# A nanobody against a VapC family toxin

The target is a VapC family toxin from a type II toxin-antitoxin system of Acidimicrobiia, possibly a single domain of the protein. The binding site spans neighbouring helices and a loop.

Target sequence: MLYLDTSAFLKLIVDEAHSPDLRRALSGLTPWSSVLLDVEAHRAGRRLGLDAWDVAEALDAVSLISPSESTFATARTLGPDTLRTLDALHLATALELGADLEAVVAYDRRLAQGCDETDIAVVTPGRTERWWRS

Starting nanobody: QVQLAESGGGLVQAGGSLRLSCAASGRPISELSMGWFRQAPGKERDFVAGILHTDGRTYYADSVKGRFTITRDNYKNTLYLQMDSLKPEDTAVYYCKGPFWNVALGQLEPVWGQGTLVTVSS

Backbone model:
């Protein structure tokens, strides 16, 4: 399973740089995320001028996990102090997939760095390996 | 494999009503967010109405709000569009659409019906 944040999800709706690489990486897999993505994607879609239906329809392709109380407990202490709250919630939610989690897909530098620093596998299809370290 | 077939189009007077049906096969429509689109001659295909599978939220184009109602019958595996207070501007080919996650290609692909013609005379 691959876990998507908002930056990765938007590449499924809008044909951007690396969208073909992301589609190739998702081949044979079910995309997963948090219910937080529902709010984030709609807000990002409004900023990008996307039709609300296009965002809603694409969210149906993603299996959304509701954070539990244990997810919030994990998020309070996960990763370095510089990890933003929403990123910590995304990573704690991704960890709910357990052994089925293959990687987090991150095009955002802070999220990718947070994955690296918490030993969560991270991929950025189409970008250089460990691009966030430069 | 999902297949969609529209029916219920025809000729109607302005102010009249029609109900379109979209029969789905291959997957339960309870698992699909589905919508209606229309294409007038010489125009691009426009969104009309949609319904989400997860919670049944409905979306409508501003031009049809209050006149059109999207519903579904999960038992009959059928999507409906009730069209009331029809106007000549509603004349178009109406298409049923479902999103389909193509696991093999790792992408969202639309599945379209073949369309049904609605003509609204003045």
């Amino acid at each position: 399973m691959l876990y998507l944040d908002t930056s990765a999800f938007l590449k499924l709706i809008v044909d951007e740089a690396h969208s073909p690489d992301l589609r190739r990486a998702l081949s044979g897999l079910t995309p997963w995320s948090s219910v937080l993505l529902d709010v984030e994607a709609h807000r990002a879609g409004r900023r990008l001028g996307l039709d609300a239906w296009d965002v809603a329809e694409a969210l149906d392709a993603v299996s959304l996990i509701s954070p539990s109380e244990s997810t919030f407990a994990t998020a309070r202490t996960l990763g370095p102090d510089t990890l933003r709250t929403l990123d910590a919630l995304h990573l704690a939610t991704a960890l709910e997939l357990g052994a089925d989690l293959e990687a987090v897909v991150a095009y955002d530098r802070r999220l990718a760095q947070g994955c690296d620093e918490t030993d969560i596998a991270v991929v950025t299809p189409g970008r250089t390996e460990r691009w966030w370290r430069s | 494999q999902v297949q969609l077939a529209e029916s219920g189009g025809g000729l109607v007077q302005a102010g009249g009503s029609l109900r379109l049906s979209c029969a789905a096969s291959g997957r339960p429509i309870s698992e699909l967010s589905m919508g209606w689109f229309r294409q007038a001659p010489g125009k691009e295909r426009d969104f009309v109405a949609g319904i989400l599978h997860t919670d049944g939220r409905t979306y409508y184009a501003d031009s049809v709000k209050g006149r059109f109602t999207i519903t579904r019958d999960n038992y009959k595996n059928t999507l409906y569009l009730q069209m009331d207070s029809l106007k000549p501007e509603d004349t178009a080919v109406y298409y049923c659409k479902g999103p389909f996650w193509n696991v093999a290609l790792g992408q969202l692909e639309p599945v379209w019906g073949q369309g049904t013609l609605v003509t609204v005379s003045s």

Residues are numbered sequentially along each chain, without an antibody numbering scheme. Initially, the binder's CDR1 and CDR2 loops meet the target helix carrying W53, E57 and D60, while CDR3 reaches toward the target's S27–P31 loop. All structures and binding outcomes here are computational estimates, and none has been measured.

Each design is built from, and compared with, the best design so far. Changes always refer to binder residues.

## The helix carrying W53, E57 and D60

The first design makes K97→S in CDR3, and the modelled interface holds about steady. Lysine forms a salt bridge with the target's E57, which the short serine hardly reaches. The binder's L108 moves its contact from the target's A58 to E57. The salt bridge appears dispensable here, but the starting design stays in place.

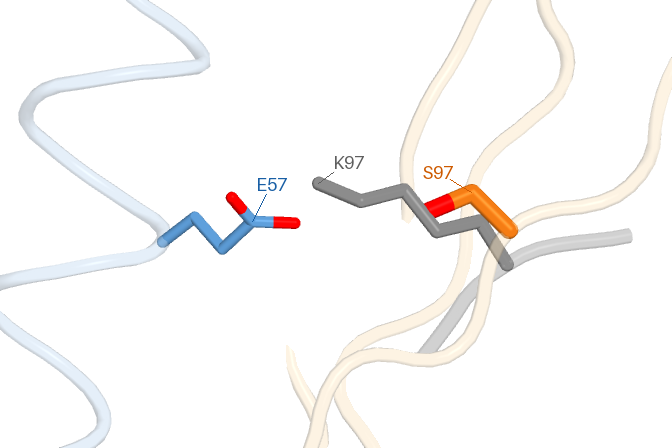
K97→S beside target E57, with the old side chain gray, the new one orange and the target's residues blue. Throughout, dashed lines are the polar contacts of just the one model drawn; some don't hold up in repeat predictions, and the text doesn't count them.

With S33→R in CDR1, the modelled interface deteriorates sharply. Serine rests against the target's W53 and hydrogen-bonds to D60, whereas the arginine variant cannot be placed reliably. A positive charge might seem suited to the nearby acids, but arginine probably needs more room than this spot offers.

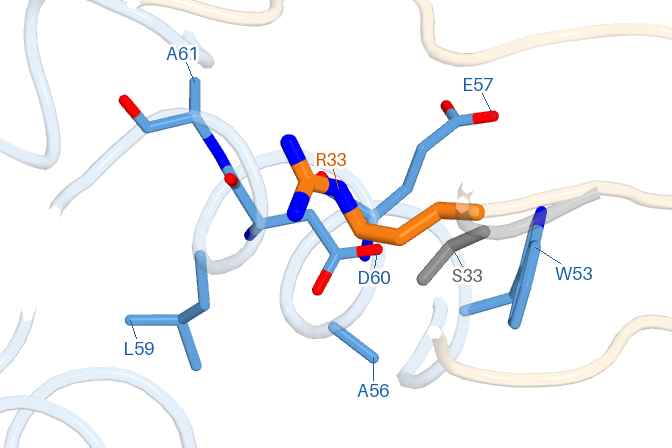
S33→R, laid onto the earlier pose, near target W53, E57 and D60.

Pairing S33→W with V103→I in CDR3 also makes the modelled interface deteriorate greatly. Valine originally touches the target's G28 and shares a backbone hydrogen bond with it, but the variant has no dependable pose. Crowding by tryptophan at 33 is plausible, though the two effects cannot be separated.

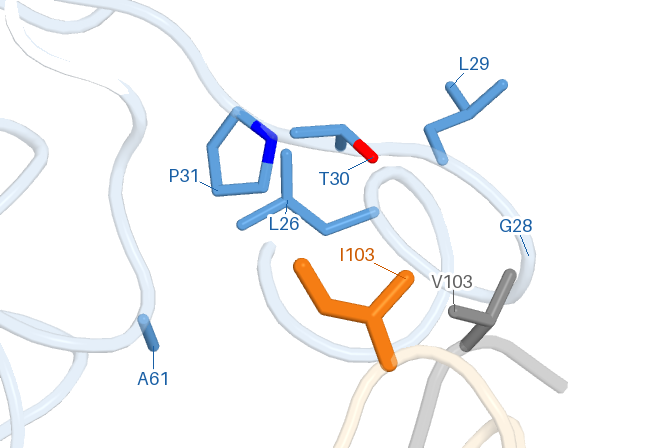
V103→I near target G28, L29 and T30.

The next design combines S33→L with G50→L in CDR2, and the modelled interface deteriorates severely. Both original residues are small and lie by the target's W53, with glycine only grazing it. Two leucines may overfill this space, although no trustworthy pose emerges to show it.

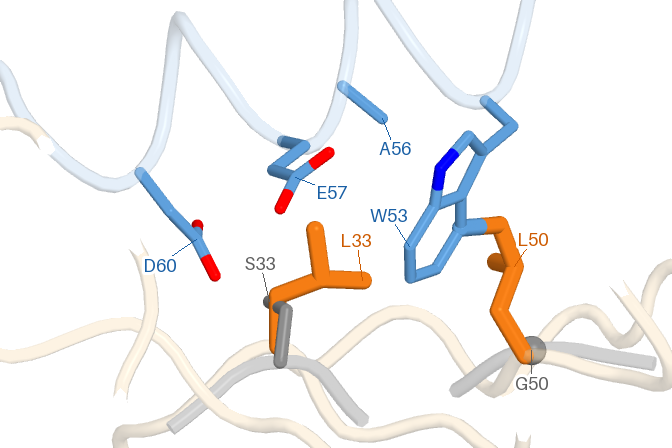
S33→L and G50→L near target W53, A56, E57 and D60.

## CDR3 beside R23

G106→A leaves the modelled interface essentially unchanged. Glycine skims the target's R23, L26 and S27, and alanine's methyl group settles against R23. Meanwhile, the binder's Q107 loses R23 and its W101 loses L26, so gain and loss may cancel. Glycine is retained.

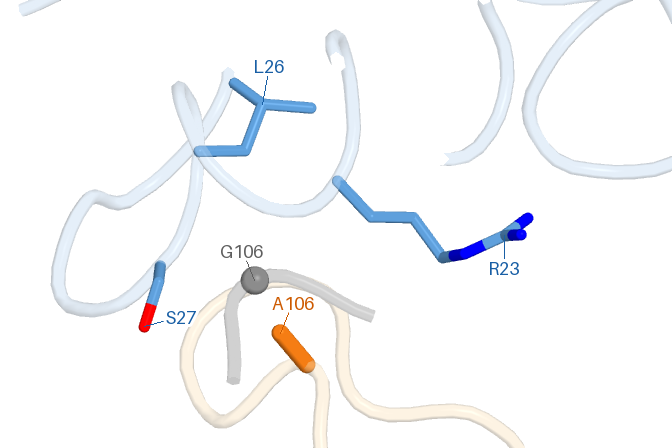
G106→A beside target R23, L26 and S27.

## CDR1 and CDR2 facing D60

When S33→D accompanies L52→H in CDR2, the modelled interface deteriorates markedly. The variant has no reliable pose. Aspartate would bring negative charge near the target's E57 and D60, while histidine would replace leucine's nonpolar contact with W53 and A56. Either could be responsible.

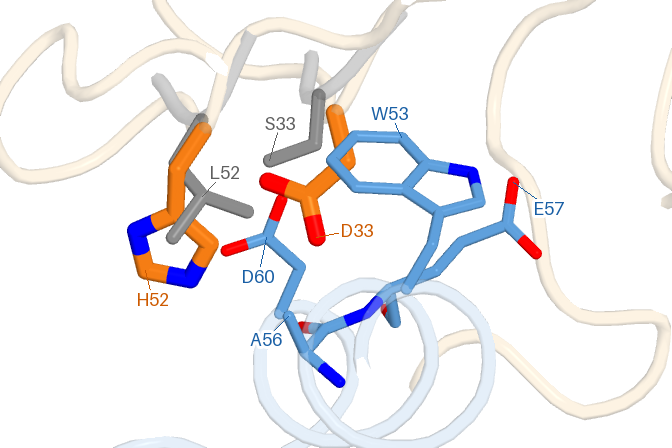
S33→D and L52→H, laid onto the earlier pose, near target W53, A56, E57 and D60.

## The hydrophobic patch around L26 and P31

After W101→M in CDR3, the modelled interface fares about the same. Tryptophan covers the target's L12, L26, P31 and A61 and hydrogen-bonds to the L29 backbone. Methionine holds no lasting contact, the pose shifts, and the binder's V103, A104 and L108 also lose contacts. These losses do not explain the level result, and tryptophan stays.

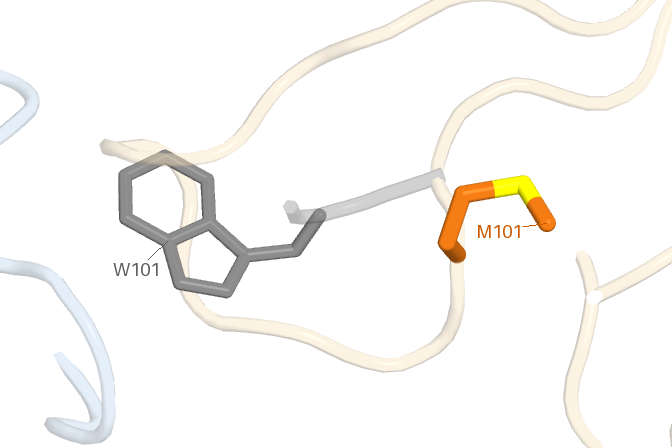
W101→M, with the old binder laid onto the new pose and no target residue close enough to draw.

## The binder's face against W53 and D60

S33→A improves the modelled interface. Alanine gives up serine's hydrogen bonds to the target's D60 but fits against both W53 and D60. The binder's H53 now bonds to the D60 backbone instead of its side chain, and T54 gains a backbone hydrogen bond to D60. Given the other replacements at 33, a small, uncharged residue seems to let this face seat closely. This becomes the best design so far.

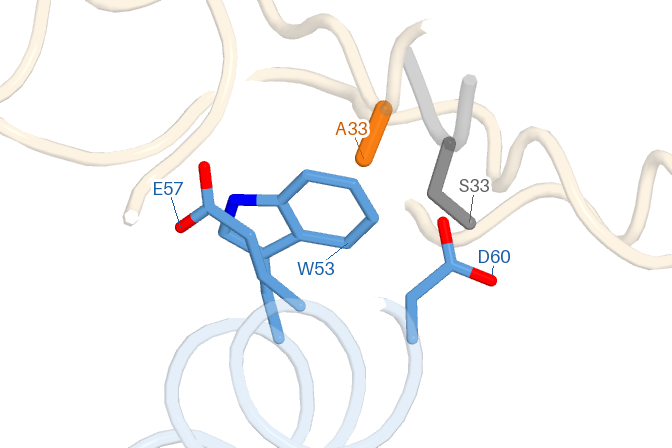
S33→A beside target W53, E57 and D60.

With G50→N and the CDR3 change L108→I, the modelled interface deteriorates. Asparagine adds a hydrogen bond to the backbone of the target's W53, but the binder's L52 loses its contact with that residue. Isoleucine touches the target's R23, as leucine does in the best design so far. Disturbed packing around W53 may outweigh the new bond, though neither change is isolated.

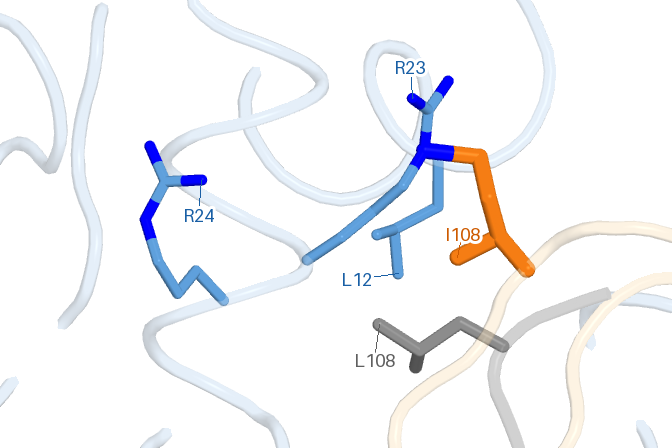
L108→I near target L12, R23 and R24.

Combining L52→F with L108→Y makes the modelled interface deteriorate steeply. L52 normally lies against the target's W53, A56 and D60, and L108 against R23. The aromatic rings may be too bulky at either site, but the variant's placement is too uncertain to tell.

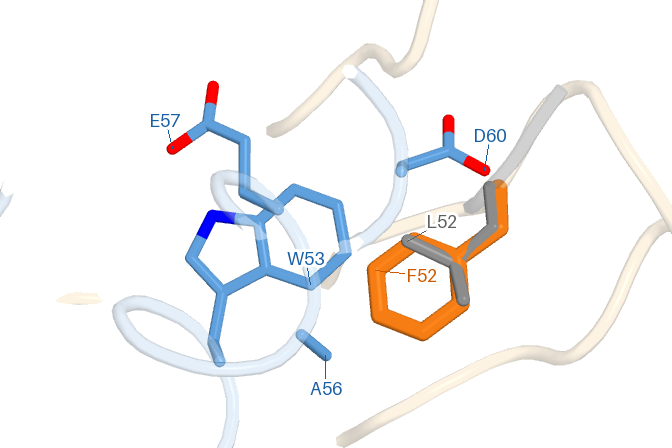
L52→F, laid onto the earlier pose, near target W53, A56, E57 and D60.

## CDR1 away from the target

I29→L makes no appreciable difference to the modelled interface. Neither side chain keeps a steady contact with the target, so there is probably little to gain or lose. The change is not carried forward.

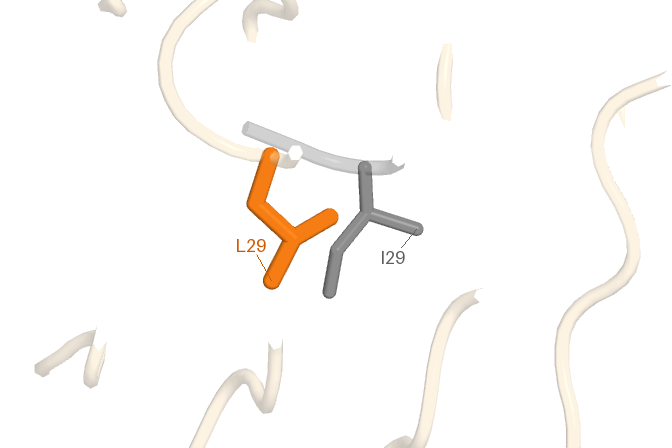
I29→L, with no target residue close enough to draw.

## The acidic pair E57 and D60

T54→S in CDR2 and P99→T in CDR3 arrive together, and the modelled interface improves greatly. Serine keeps threonine's backbone and side-chain hydrogen bonds to the target's D60, with less packing. At 99, proline only brushes the target's E57, whereas threonine nestles against it and forms a hydrogen bond.

A hydroxyl group suits a carboxylate, making T99 an attractive explanation, but neither change is tested alone. Both join A33 in the best design so far.

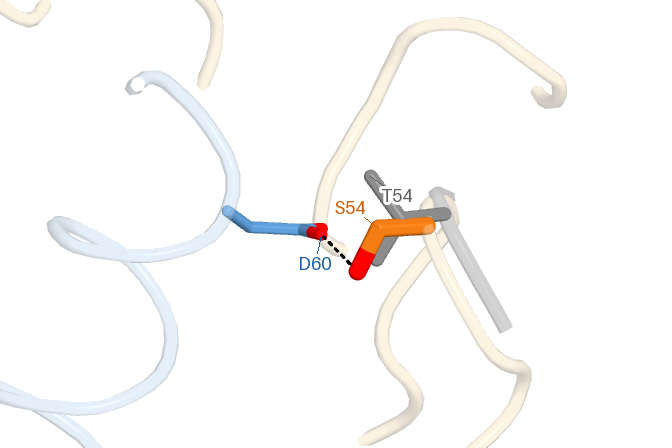
T54→S beside target D60.

## CDR3 at the target loop, CDR2 at the helix

The modelled interface stays roughly level with W101→F. Phenylalanine keeps contact with the target's L26 and P31, but loses L12, A61 and the hydrogen bond to L29. As with methionine, tryptophan's full set of contacts seems unnecessary. The change is not adopted.

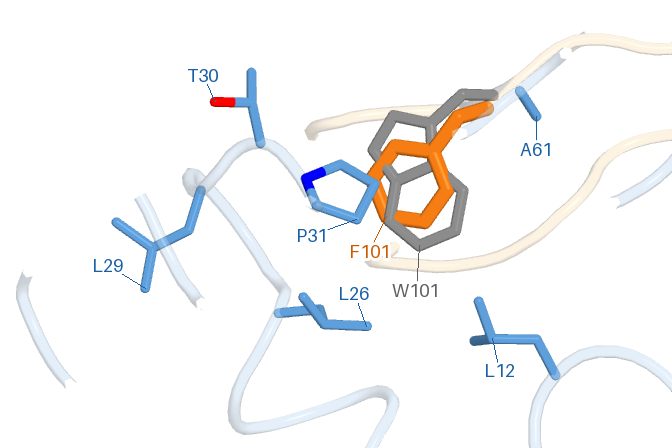
W101→F near target L12, L26, L29, P31 and A61.

Under G50→T and G106→W, the modelled interface deteriorates. Threonine, like glycine, scarcely meets the target's W53. The new tryptophan spreads over target residues including L4, L12, R23 and L26, and hydrogen-bonds to the L26 and L29 backbones. However, the binder's A33 and L52 both lose W53, and its W101 loses L26. New contacts in one region may not repay disruption of the existing fit.

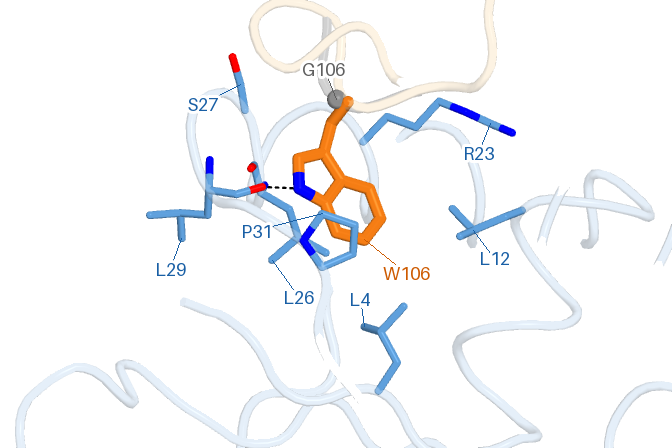
G106→W near target L4, L12, R23, L26 and L29.

Y59→I in CDR2, together with W101→K, causes the modelled interface to deteriorate dramatically. Tyrosine spans the target's A52, W53 and A56, while isoleucine reaches only W53. Lysine keeps the hydrogen bond to the target's L29 but none of tryptophan's nonpolar contacts. The binder's A33 also loses E57 and D60, and H53 loses its bond to the D60 backbone. Since methionine and phenylalanine are tolerated at 101, the likelier causes are lysine's charge, the missing tyrosine, or both.

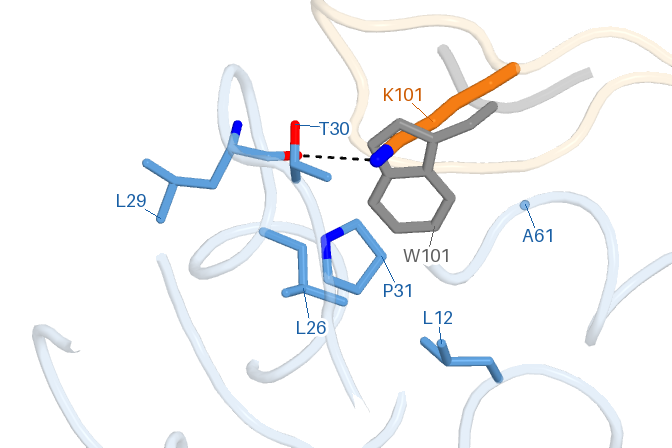
W101→K near target L12, L26, L29, P31 and A61.

For L32→N in CDR1 with G50→D, the modelled interface deteriorates heavily. Position 32 stays at the fringe of the target's D60. Aspartate at 50, unlike glycine, puts a negative charge close to the target's E57, suggesting repulsion. The binder's A33 gains a backbone hydrogen bond to D60, but both A33 and L52 lose W53. Position 50 is the likelier cause, though it is not isolated.

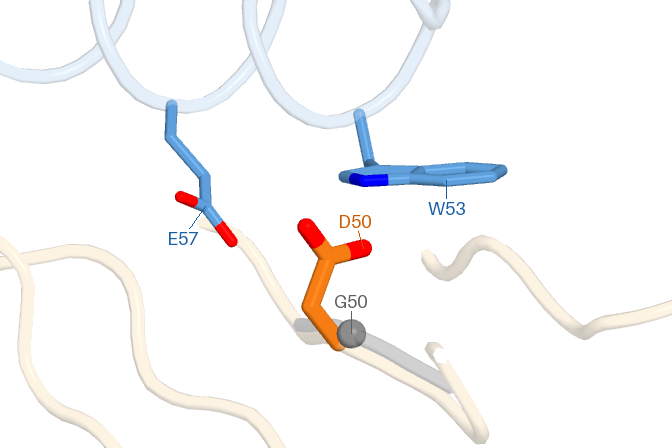
G50→D near target W53 and E57.

## What this target wants from a binder

The best design overall carries S33→A, T54→S and P99→T. Its interface is confidently predicted and, in the model, far better than the starting one.

Final nanobody: QVQLAESGGGLVQAGGSLRLSCAASGRPISELAMGWFRQAPGKERDFVAGILHSDGRTYYADSVKGRFTITRDNYKNTLYLQMDSLKPEDTAVYYCKGTFWNVALGQLEPVWGQGTLVTVSS

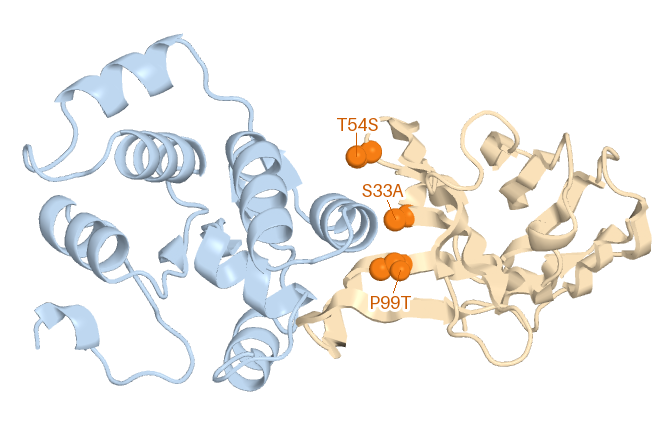
The whole final complex, with the target pale blue, the binder pale orange and side chains that differ from the start as orange spheres.

The predictions favor a close fit around the target's W53, with a small alanine at binder position 33 and with F47, L52 and Y59 supplying nonpolar and aromatic surface. Glycine appears safest at 50. Every design replacing it fares worse, although each carries a second change.

For the target's D60 and E57, the predictions favor hydrogen-bond partners: the binder's H53 and S54 at D60, and T99 at E57. Salt bridges link binder K97 to target E57 and binder R57 to target D38, though the former seems optional and the latter is untested. In CDR3, W101 covers the hydrophobic patch, where other nonpolar residues are tolerated, while the V103 and A104 backbones hold the target loop.

The predictions argue against bulk at 33 or 50, negative charge near E57 and D60, and added contacts that cost the fit around W53. Less certainly, they also discourage replacing L52 or Y59, or putting lysine at 101.